Sequence variants of a nanobody against the acetolactate synthase isozyme 1 small subunit

The surface covered by the nanobody is largely nonpolar. Strand residues and a helix near the target's C-terminus supply leucine, tryptophan and phenylalanine side chains, and charged residues lie around them. The target is the small subunit of acetolactate synthase isozyme 1, the regulatory partner of an enzyme in branched-chain amino acid synthesis. Every structure and binding effect described here is a computed estimate that experiments would still have to confirm.

Target sequence: MQKQHDNVILELTVRNHPGVMTHVCGLFARRAFNVEGILCLPIQGSEHSRIWLLVNDDQRLEQMMAQIDKLEDVTNVARNQSDPTMFNKIAVFFE

Starting nanobody sequence: QVQLQESGGGLVQAGGSLRLSCAASGNTFDLYLMGWYRQAPGKEREFVAAILYDGRTKYADSVKGRFTISRDNAKNTVYLQMNSLKPEDTAVYYCASILSDYWGQGTQVTVSS

In silico complex, binder last:
Amino acid sequence: MQKQHDNVILELTVRNHPGVMTHVCGLFARRAFNVEGILCLPIQGSEHSRIWLLVNDDQRLEQMMAQIDKLEDVTNVARNQSDPTMFNKIAVFFE
Amino acid sequence: QVQLQESGGGLVQAGGSLRLSCAASGNTFDLYLMGWYRQAPGKEREFVAAILYDGRTKYADSVKGRFTISRDNAKNTVYLQMNSLKPEDTAVYYCASILSDYWGQGTQVTVSS
Repeated sequence: MQKQHDNVILELTVRNHPGVMTHVCGLFARRAFNVEGILCLPIQGSEHSRIWLLVNDDQRLEQMMAQIDKLEDVTNVARNQSDPTMFNKIAVFFE
Repeated sequence: QVQLQESGGGLVQAGGSLRLSCAASGNTFDLYLMGWYRQAPGKEREFVAAILYDGRTKYADSVKGRFTISRDNAKNTVYLQMNSLKPEDTAVYYCASILSDYWGQGTQVTVSS
């Protein structure tokens, strides 16, 4: 029986403003909540970017998502809408 | 939600060429990493090629030098140029939006000897 990942992918939609990544990462840092991976890509034709966060499945995650959602530049927060192995798949392009 | 539609499959003789297309429509939010997979009868689906939004590519060893993946971001379309085809390339070829784990319906490629 193959084991699934213990990790969760958070998917954020954010405005393309300086400092948005600092605010998002700061929420995790203040709570000593490690972020195992970050991918931030612009949404073509938009003033927004997509952020994927690889984090551990943790009971605090729902509270964390609620706090992320309160940030001015964050317009959407979701979880588990992406391939759970996506960071492994994209990493092969950066060797 | 994205819709992926493959085309261009068919029957071709060994040594021949085919070009597959994958058109994306609907919510094209997650087209950053696109790829082709294939599944031969009685085998598991296997990776063929992938292309990142900026044009960087990766290939399975079995197709390197023969297959070329490309994309046209203005058309939200990904291509697979298949040259020097072998009977072992016979399979259903699937287009995938890899980060979102979404798949097309597949297109049959049959390579006769």

Both chains are numbered sequentially, so nanobody positions do not follow a standard antibody scheme. In the starting model, CDR1 residue Phe29 packed on the target's Ile43, Tyr32 on Leu41 and Trp52, and Leu33 on Lys89 and Phe93. From CDR2, Leu52, Arg56 and Lys58 gathered around Phe93. In CDR3, Ile98 lay on Lys89, Leu99 paired backbone to backbone with Asp83, and Asp101 sat close to that same acidic residue. This design was the first current lead.

1. The first variant carried Ser100Tyr/Asp101Ser in CDR3. Ser100 had made only slight contact with the target's Gln81, while Asp101 packed on Asp83 despite their like charges. The modelled interaction was essentially unchanged, and the starting design remained the current lead. Tyr100 hydrogen-bonded to Glu11 and Trp52 and packed on Glu11, Gln81 and Ser82, and Ser101 hydrogen-bonded to Asp83. These added contacts do not explain the flat result.

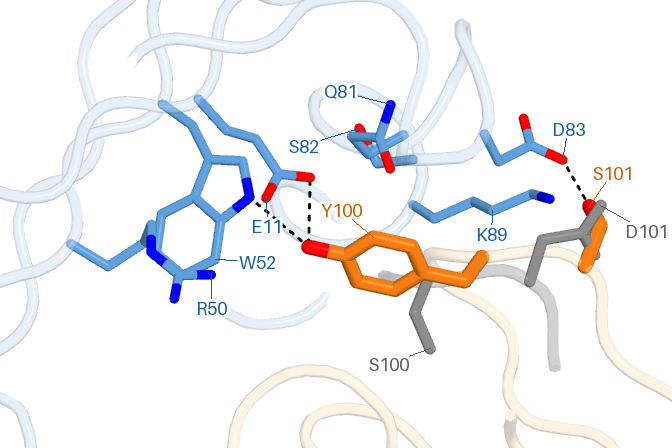
Close-up of Ser100Tyr/Asp101Ser, with the old side chains gray, the new ones orange and target residues including Glu11, Trp52 and Asp83 blue. These views use one predicted model apiece and draw its polar contacts as dashes; a bond that most other predictions lack is treated as absent in the text.

2. Tyr32Lys/Thr57Ser altered CDR1 and CDR2. Tyr32 had packed on the target's Leu41 and Trp52 and hydrogen-bonded to the backbone of Pro42; Thr57 only grazed Phe93. A large predicted loss followed, and the lead was kept. The variant could not be placed reliably, so it offers no new contacts to read. Exchanging an aromatic ring for a charged chain on this nonpolar patch may have contributed.

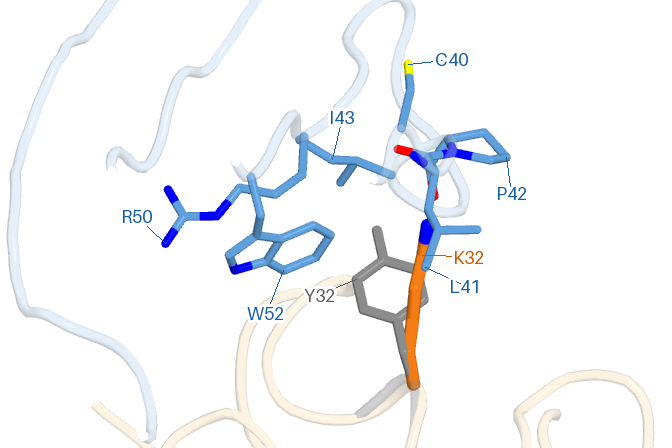
Close-up of Tyr32Lys, the variant laid onto the earlier design's pose, with target residues including Leu41, Pro42 and Trp52.

3. Two CDR2 mutations, Leu52Ile/Lys58Gly, came next. Leu52 had packed on the target's Phe93, and Lys58 on Val92 and Phe93. The modelled interaction became far weaker, leaving the current lead in place. No dependable placement was obtained. Glycine has no side chain with which to cover Val92 and Phe93, a possible factor, although Leu52Ile was changed at the same time.

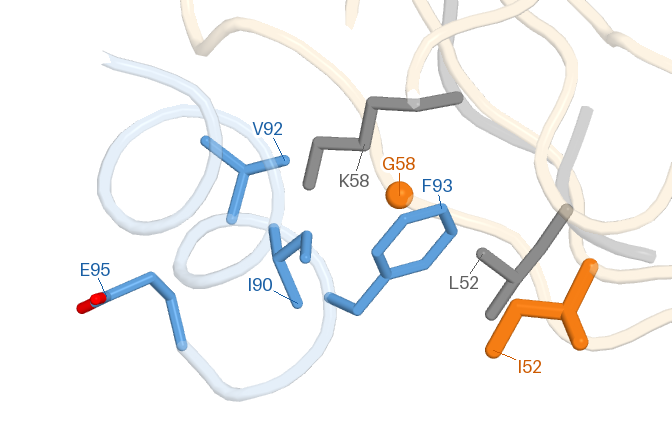
Close-up of Leu52Ile/Lys58Gly, with target residues Ile90, Val92, Phe93 and Glu95.

4. Phe29Tyr/Asp30Glu/Leu33Phe/Ser100Tyr combined three CDR1 mutations with one in CDR3. Phe29 had packed on the target's Ile43, Leu33 on Lys89 and Phe93, and Ser100 had lightly touched Gln81; Asp30 had no steady contact. This variant gave a clear predicted gain and became the current lead. Tyr29 packed on Ile43, Arg50 and Trp52, and Phe33 on Leu39, Ile90 and Phe93. Tyr100 hydrogen-bonded to Glu11 and Trp52, and the unmutated Asp101 formed a salt bridge with Lys89. Glu30 stayed without steady contact, and Arg56 lost its packing on Phe94. Larger aromatic surfaces probably suit this nonpolar patch, but the four mutations cannot be separated.

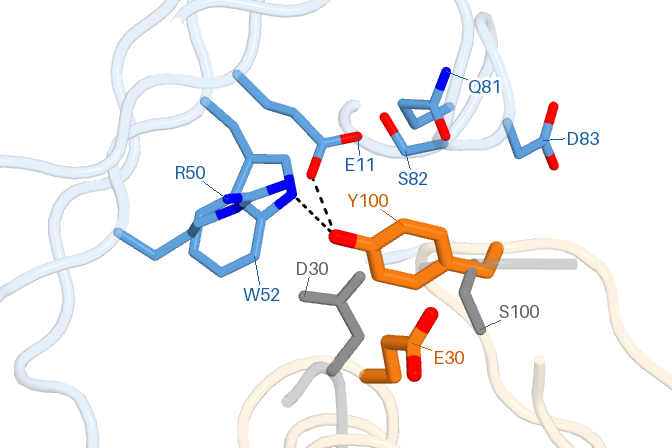
Close-up of Ser100Tyr and Asp30Glu, with target residues including Glu11, Arg50, Trp52 and Gln81.

5. Phe33Trp/Tyr100Asn changed two of the newly introduced aromatics. Phe33 packed on the target's Leu39, Ile90 and Phe93; Tyr100 hydrogen-bonded to Glu11 and Trp52 and packed on both, as well as on Gln81 and Ser82. The predicted loss was large, so the lead stood. The model gave no trustworthy placement. Asparagine, small and without a ring, probably cannot replace tyrosine's packing, though the effect of Phe33Trp is not isolated.

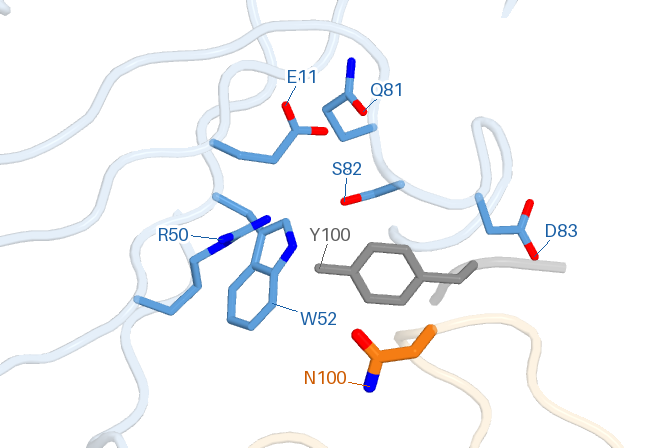
Close-up of Tyr100Asn, with target residues including Glu11, Trp52, Gln81 and Ser82.

6. Tyr29Thr/Lys58Tyr affected CDR1 and CDR2. Tyr29 had packed on the target's Ile43, Arg50 and Trp52, while Lys58 packed on Val92 and Phe93 and paired with Glu95 in a salt bridge. The modelled interaction grew weaker, and the current lead was retained. Thr29 kept only a backbone-to-backbone hydrogen bond with Gln44, and Tyr58 packed on Phe93 alone. Glu30 gained a salt bridge with Arg50, but Tyr100 lost its hydrogen bonds to Glu11 and Trp52. The smaller Thr29 side chain plausibly accounts for some of the lost packing.

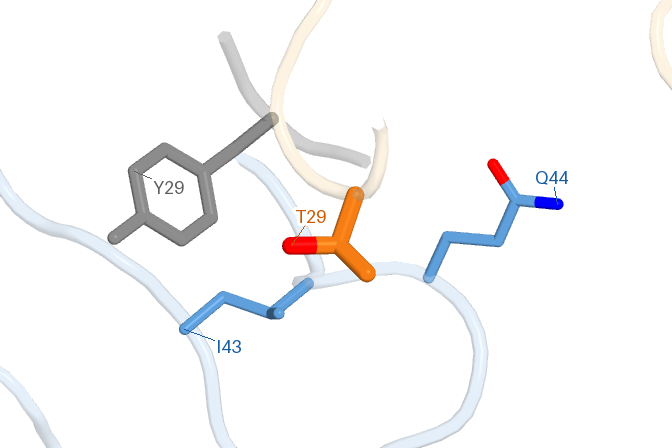
Close-up of Tyr29Thr, the old binder laid onto the new pose, with target residues Ile43 and Gln44.

7. Thr28Gln/Lys58Gln/Leu99Arg/Asp101Arg spanned all three CDRs. Thr28 barely met the target's Gln44, and Lys58 packed on Val92 and Phe93 and bridged to Glu95. Leu99 packed on Trp52 and Met86 and paired with Asp83 through its backbone; Asp101 packed on Asp83 and formed a salt bridge with Lys89. A large predicted loss resulted, with no change of lead. No reliable pose emerged. Arg101 would repel Lys89 where Asp101 had attracted it, one likely problem among four mutations.

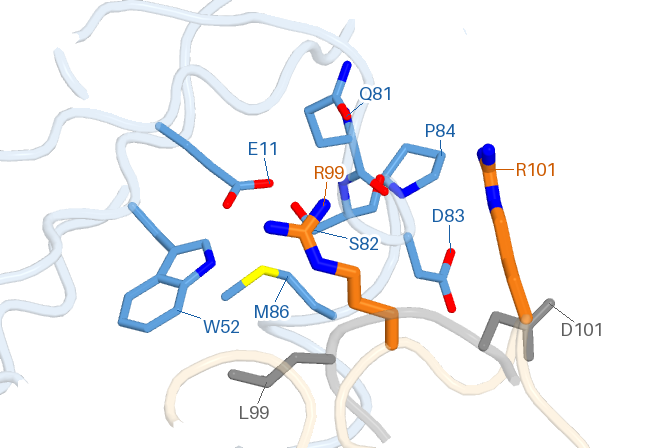
Close-up of Leu99Arg/Asp101Arg, the variant laid onto the earlier design's pose, with target residues including Glu11, Trp52, Asp83 and Met86.

8. Tyr29Phe/Phe33Leu returned two CDR1 positions to their starting residues. Tyr29 had packed on the target's Ile43, Arg50 and Trp52, and Phe33 on Leu39, Ile90 and Phe93. The modelled interaction weakened greatly, and the lead was unchanged. Phe29 kept its earlier packing and added Leu41, but Leu33 reached only Phe93, and Leu99 lost Trp52. The smaller Leu33 side chain is a reasonable explanation for part of the loss.

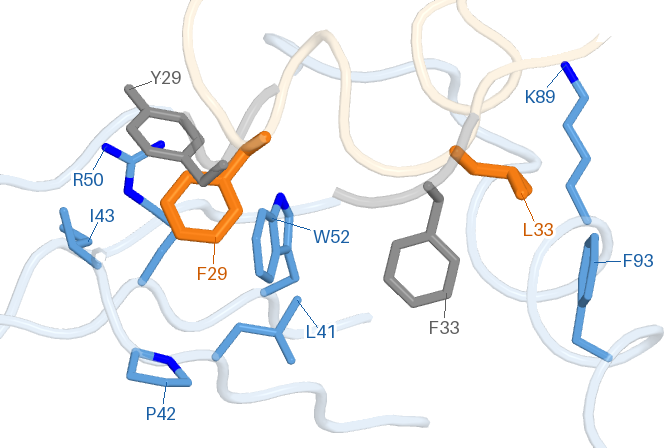
Close-up of Tyr29Phe/Phe33Leu, with target residues including Leu41, Ile43, Trp52 and Phe93.

9. Phe33Asn/Arg56Gly paired a CDR1 mutation with one in CDR2. Phe33 packed on the target's Leu39, Ile90 and Phe93, whereas Arg56 only brushed Phe93. Again the predicted loss was large, and the current lead remained. The variant had no dependable placement. Polar asparagine is probably a poor match for those three nonpolar residues, although Arg56Gly may also have mattered.

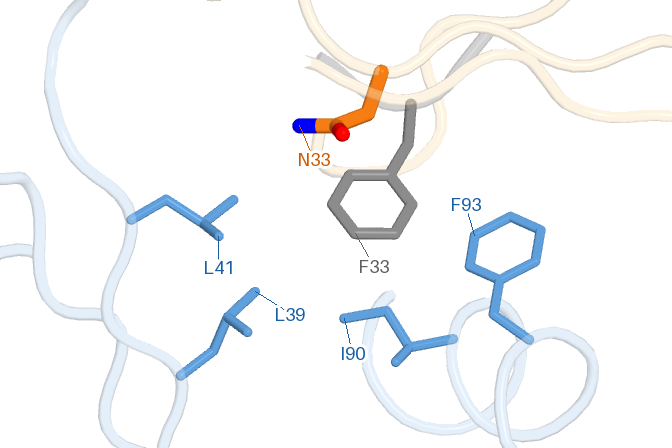
Close-up of Phe33Asn, with target residues Leu39, Leu41, Ile90 and Phe93.

10. Tyr32Leu/Ala50Asp altered CDR1 and CDR2. Tyr32 packed on the target's Leu41 and Gln44 and hydrogen-bonded to the backbones of Pro42 and Gln44; Ala50 packed on Phe93. The modelled interaction became much weaker, and the lead was not replaced. Its placement was too uncertain to interpret. A charged Asp50 facing Phe93 would be unfavorable, but Tyr32Leu could have contributed too.

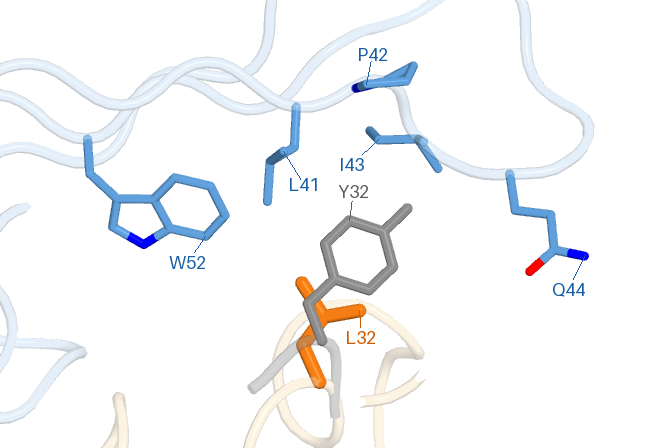
Close-up of Tyr32Leu, with target residues including Leu41, Pro42, Gln44 and Trp52.

11. Tyr32Arg/Leu99Val/Tyr100Trp/Asp101Asn changed one CDR1 and three CDR3 residues. Tyr32 and Leu99 made the contacts described above, Tyr100 hydrogen-bonded to the target's Glu11 and Trp52, and Asp101 bridged to Lys89. The predicted loss was large, and the lead stood. Arg32 still packed on Leu41 and hydrogen-bonded to the backbone of Pro42, and Val99 preserved Leu99's contacts. Trp100 packed widely but lost both hydrogen bonds, and Asn101 lost the salt bridge. Tyr29 also gave up Arg50 and Trp52, and Phe33 gave up Phe93. Fewer polar contacts in CDR3 may explain part of the result.

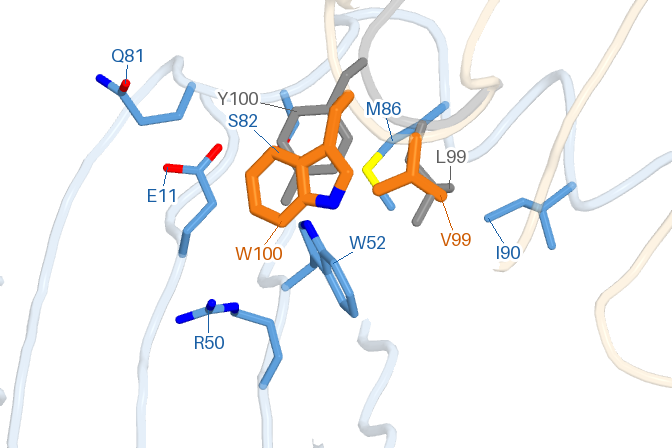
Close-up of Tyr100Trp/Leu99Val, with target residues including Glu11, Arg50, Trp52 and Met86.

12. Leu52Met/Asp101Ser joined a CDR2 mutation to one in CDR3. Leu52 packed on the target's Phe93, and Asp101 held its salt bridge with Lys89 while crowding Asp83. A clear predicted gain made this variant the current lead. Met52 still packed on Phe93, and Ser101 hydrogen-bonded to both Asp83 and Lys89. Removing a like charge near Asp83 probably helped, although the share due to Met52 is unknown.

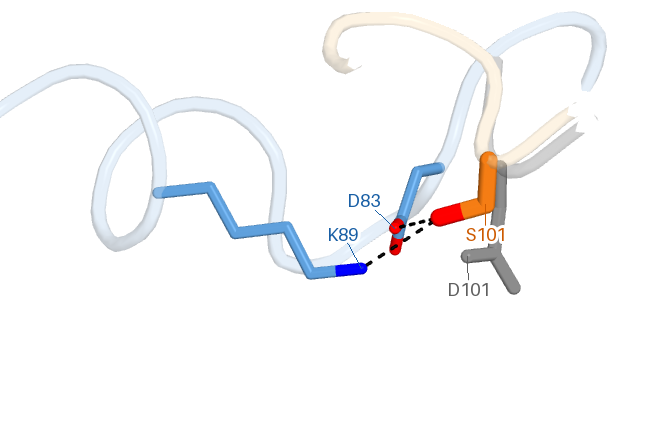
Close-up of Asp101Ser, with target residues Asp83 and Lys89.

13. Ile51Trp/Tyr53Leu were both in CDR2. Ile51 had only slight contact with the target's Phe93, and Tyr53 with Gln44. The modelled interaction became weaker, so the lead was kept. Trp51 made no steady contact, while Leu53 packed on Leu41. Tyr32 gained hydrogen bonds to the backbones of Pro42 and Gln44, but Thr28 lost its hydrogen bond to Gln44, Phe33 lost Ile90 and Lys58 lost Val92. This mixture of gains and losses does not settle the cause.

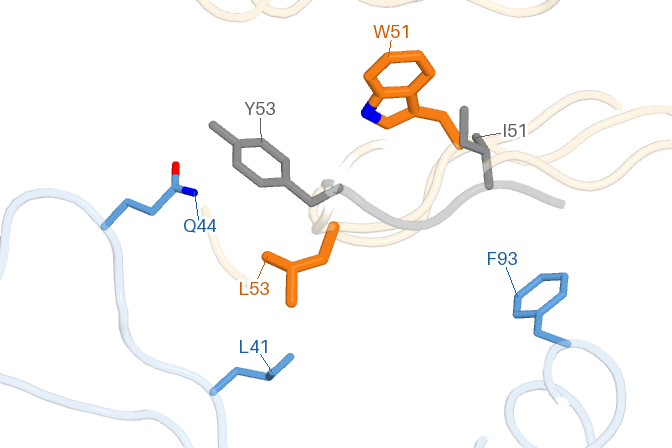
Close-up of Tyr53Leu/Ile51Trp, with target residues Leu41, Gln44 and Phe93.

14. Tyr29Met/Met52Phe addressed CDR1 and CDR2. Tyr29 packed on the target's Ile43, Arg50 and Trp52 and now also hydrogen-bonded to Arg50; Met52 packed on Phe93. There was a predicted loss, and the current lead stayed. Met29 kept the packing but not the hydrogen bond, which its side chain is poorly suited to replace. Phe52 added Leu41 to its contact with Phe93, yet Leu99 lost Leu39 and Thr28 lost its hydrogen bond to Gln44.

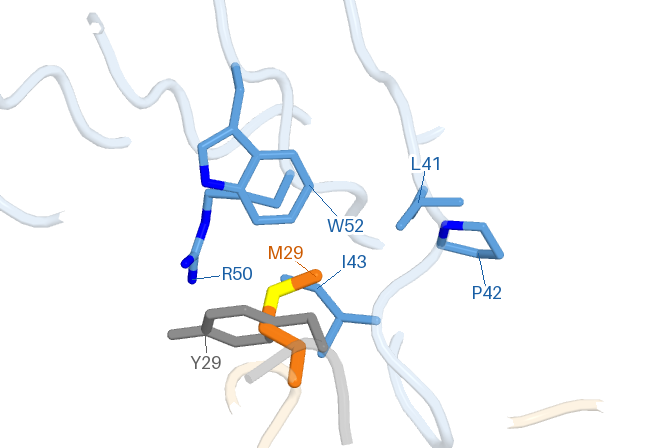
Close-up of Tyr29Met, with target residues including Ile43, Arg50 and Trp52.

15. Tyr32Trp/Lys58Ala again paired CDR1 with CDR2. In the lead, Tyr32 packed on the target's Leu41, and Lys58 on Val92 and Phe93. The modelled interaction became clearly stronger, and this variant took over as the current lead. Trp32 packed on Leu41 and Pro42, Ala58 retained both of lysine's contacts, and framework residue Phe47 gained packing on Val92. The larger ring of Trp32 may cover the nonpolar surface better, but the two mutations were not tested apart.

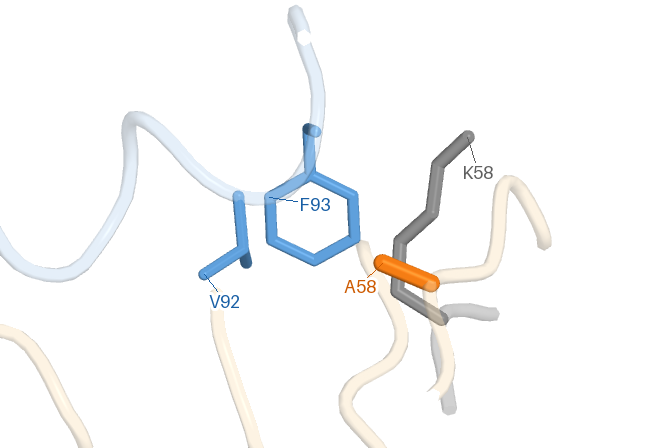
Close-up of Lys58Ala, with target residues Val92 and Phe93.

16. Phe33Tyr/Ile98Thr changed CDR1 and CDR3. Phe33 packed on the target's Leu39, Ile90 and Phe93, and Ile98 on Lys89. A large predicted loss left the lead as it was. The pose was not reliable enough to show new contacts. Both mutations add a polar hydroxyl, which may be poorly accommodated at Phe33's nonpolar site.

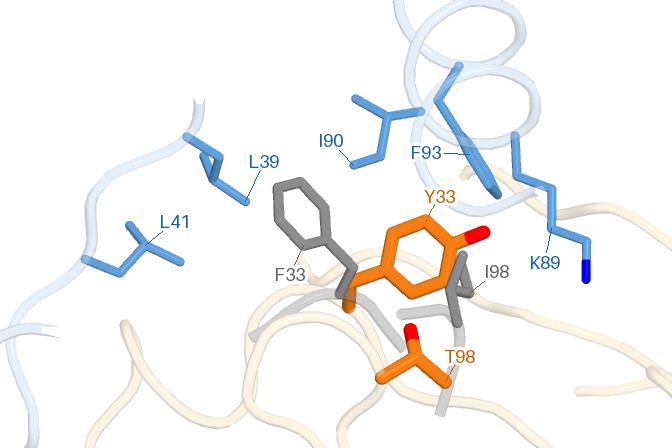
Close-up of Phe33Tyr/Ile98Thr, with target residues including Leu39, Lys89, Ile90 and Phe93.

17. Phe33Met/Tyr100Glu revisited two aromatic positions. Phe33 made the same three nonpolar contacts, and Tyr100 hydrogen-bonded to the target's Glu11 and Trp52. The modelled interaction was far weaker, and the current lead persisted. No credible placement was found. Glu100 would bring a negative charge toward Glu11, a likely penalty, with Phe33Met as a second possible cause.

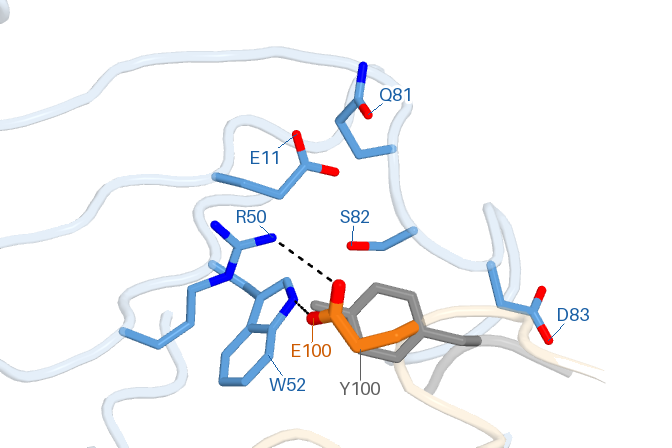
Close-up of Tyr100Glu, with target residues including Glu11, Trp52, Gln81 and Asp83.

18. Thr28Ser/Tyr29Phe/Leu99Ile/Tyr100Asp changed two residues in CDR1 and two in CDR3. Thr28 hydrogen-bonded to the target's Gln44, Tyr29 to Arg50, and Tyr100 to Glu11 and Trp52; Leu99 packed on Leu39, Trp52 and Met86. The predicted loss was large, and the lead did not change. Ser28 remained on Gln44, Phe29 kept its packing without the hydrogen bond, and Ile99 lost Leu39. Asp100 barely approached Asp83. Losing tyrosine's broad contacts at position 100 is the most visible likely cause.

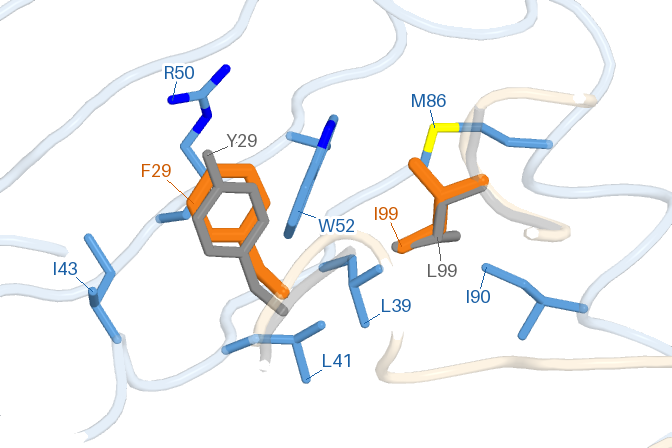
Close-up of Leu99Ile/Tyr29Phe, with target residues including Leu39, Arg50, Trp52 and Met86.

19. Tyr29Ser/Ile98Leu/Leu99Arg/Tyr100Trp altered CDR1 and three consecutive CDR3 residues. Tyr29, Leu99 and Tyr100 had the contacts just described, and Ile98 packed on the target's Lys89. The modelled interaction weakened greatly, so the lead was retained. The whole binder shifted. Ser29 contacted only Gln44, Leu98 spread over Met86, Lys89 and Ile90, and Arg99 bridged to Glu11 but came close to the like-charged Arg50. Trp100 was left with a hydrogen bond from its backbone to Lys89. Loss of the Tyr29 and Tyr100 side-chain contacts may have favored the shift, but no single mutation can be blamed.

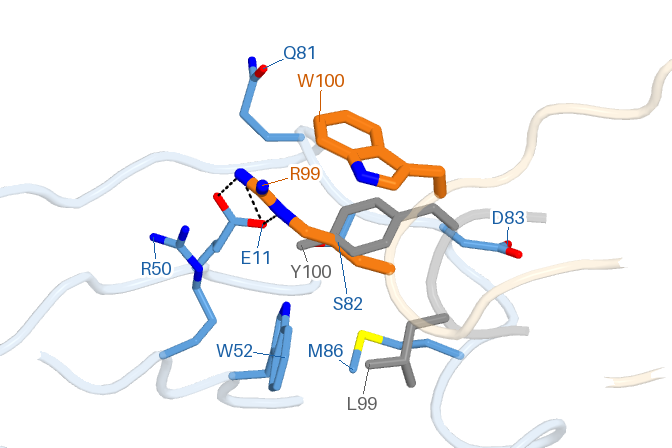
Close-up of Leu99Arg/Tyr100Trp, with target residues including Glu11, Arg50, Trp52 and Asp83.

The best design overall was therefore the Tyr32Trp/Lys58Ala variant, with a large predicted gain over the starting nanobody. It differs from the start by Phe29Tyr, Asp30Glu, Tyr32Trp, Leu33Phe, Leu52Met, Lys58Ala, Ser100Tyr and Asp101Ser.

Final nanobody sequence: QVQLQESGGGLVQAGGSLRLSCAASGNTYELWFMGWYRQAPGKEREFVAAIMYDGRTAYADSVKGRFTISRDNAKNTVYLQMNSLKPEDTAVYYCASILYSYWGQGTQVTVSS

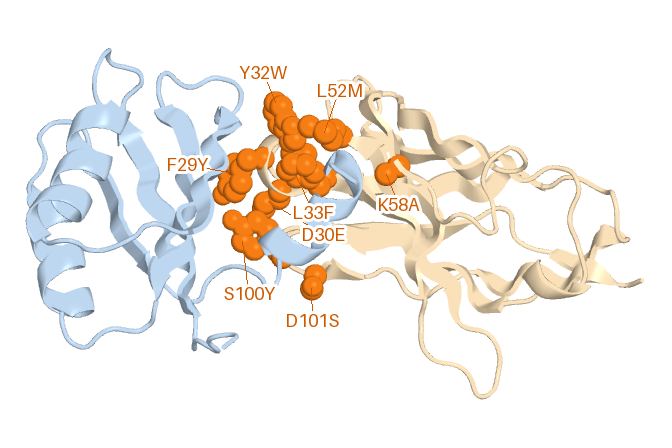
The whole final complex, with the target pale blue, the binder pale orange and the side chains that differ from the start shown as orange spheres.

The predictions favor a binder that covers this target's nonpolar surface with well-matched aromatic and aliphatic side chains and keeps polar groups for its edges. Phe33 appears central, against Leu39, Ile90 and Phe93: variants with tryptophan, leucine, asparagine, tyrosine or methionine there all fared much worse, though always alongside another mutation. Tyr100 is favored for combining packing with hydrogen bonds to Glu11 and Trp52. Asparagine, acidic residues and tryptophan at that position all appeared in variants with large predicted losses.

At position 29, tyrosine offers packing on Ile43 and Trp52 and a hydrogen bond to Arg50; no replacement tested in the improved leads kept both. Position 32 favors a broad aromatic, with tryptophan in the best design and lysine, arginine and leucine only in losing variants. Leu99 suits the pocket formed by Leu39, Trp52 and Met86, and arginine there looks risky. Near Phe93, Met52 and the small residues Ala50 and Ala58 fit the final model, whereas Asp50 and Gly58 occurred in much weaker variants. Ser101, neutral and able to hydrogen-bond to Asp83 and Lys89, looks preferable to arginine.

These preferences remain provisional, because every variant carried at least two mutations. Above all, the predictions advise against placing charge or small polar side chains on the nonpolar center, and against giving up the aromatic contacts of Tyr29, Phe33 and Tyr100.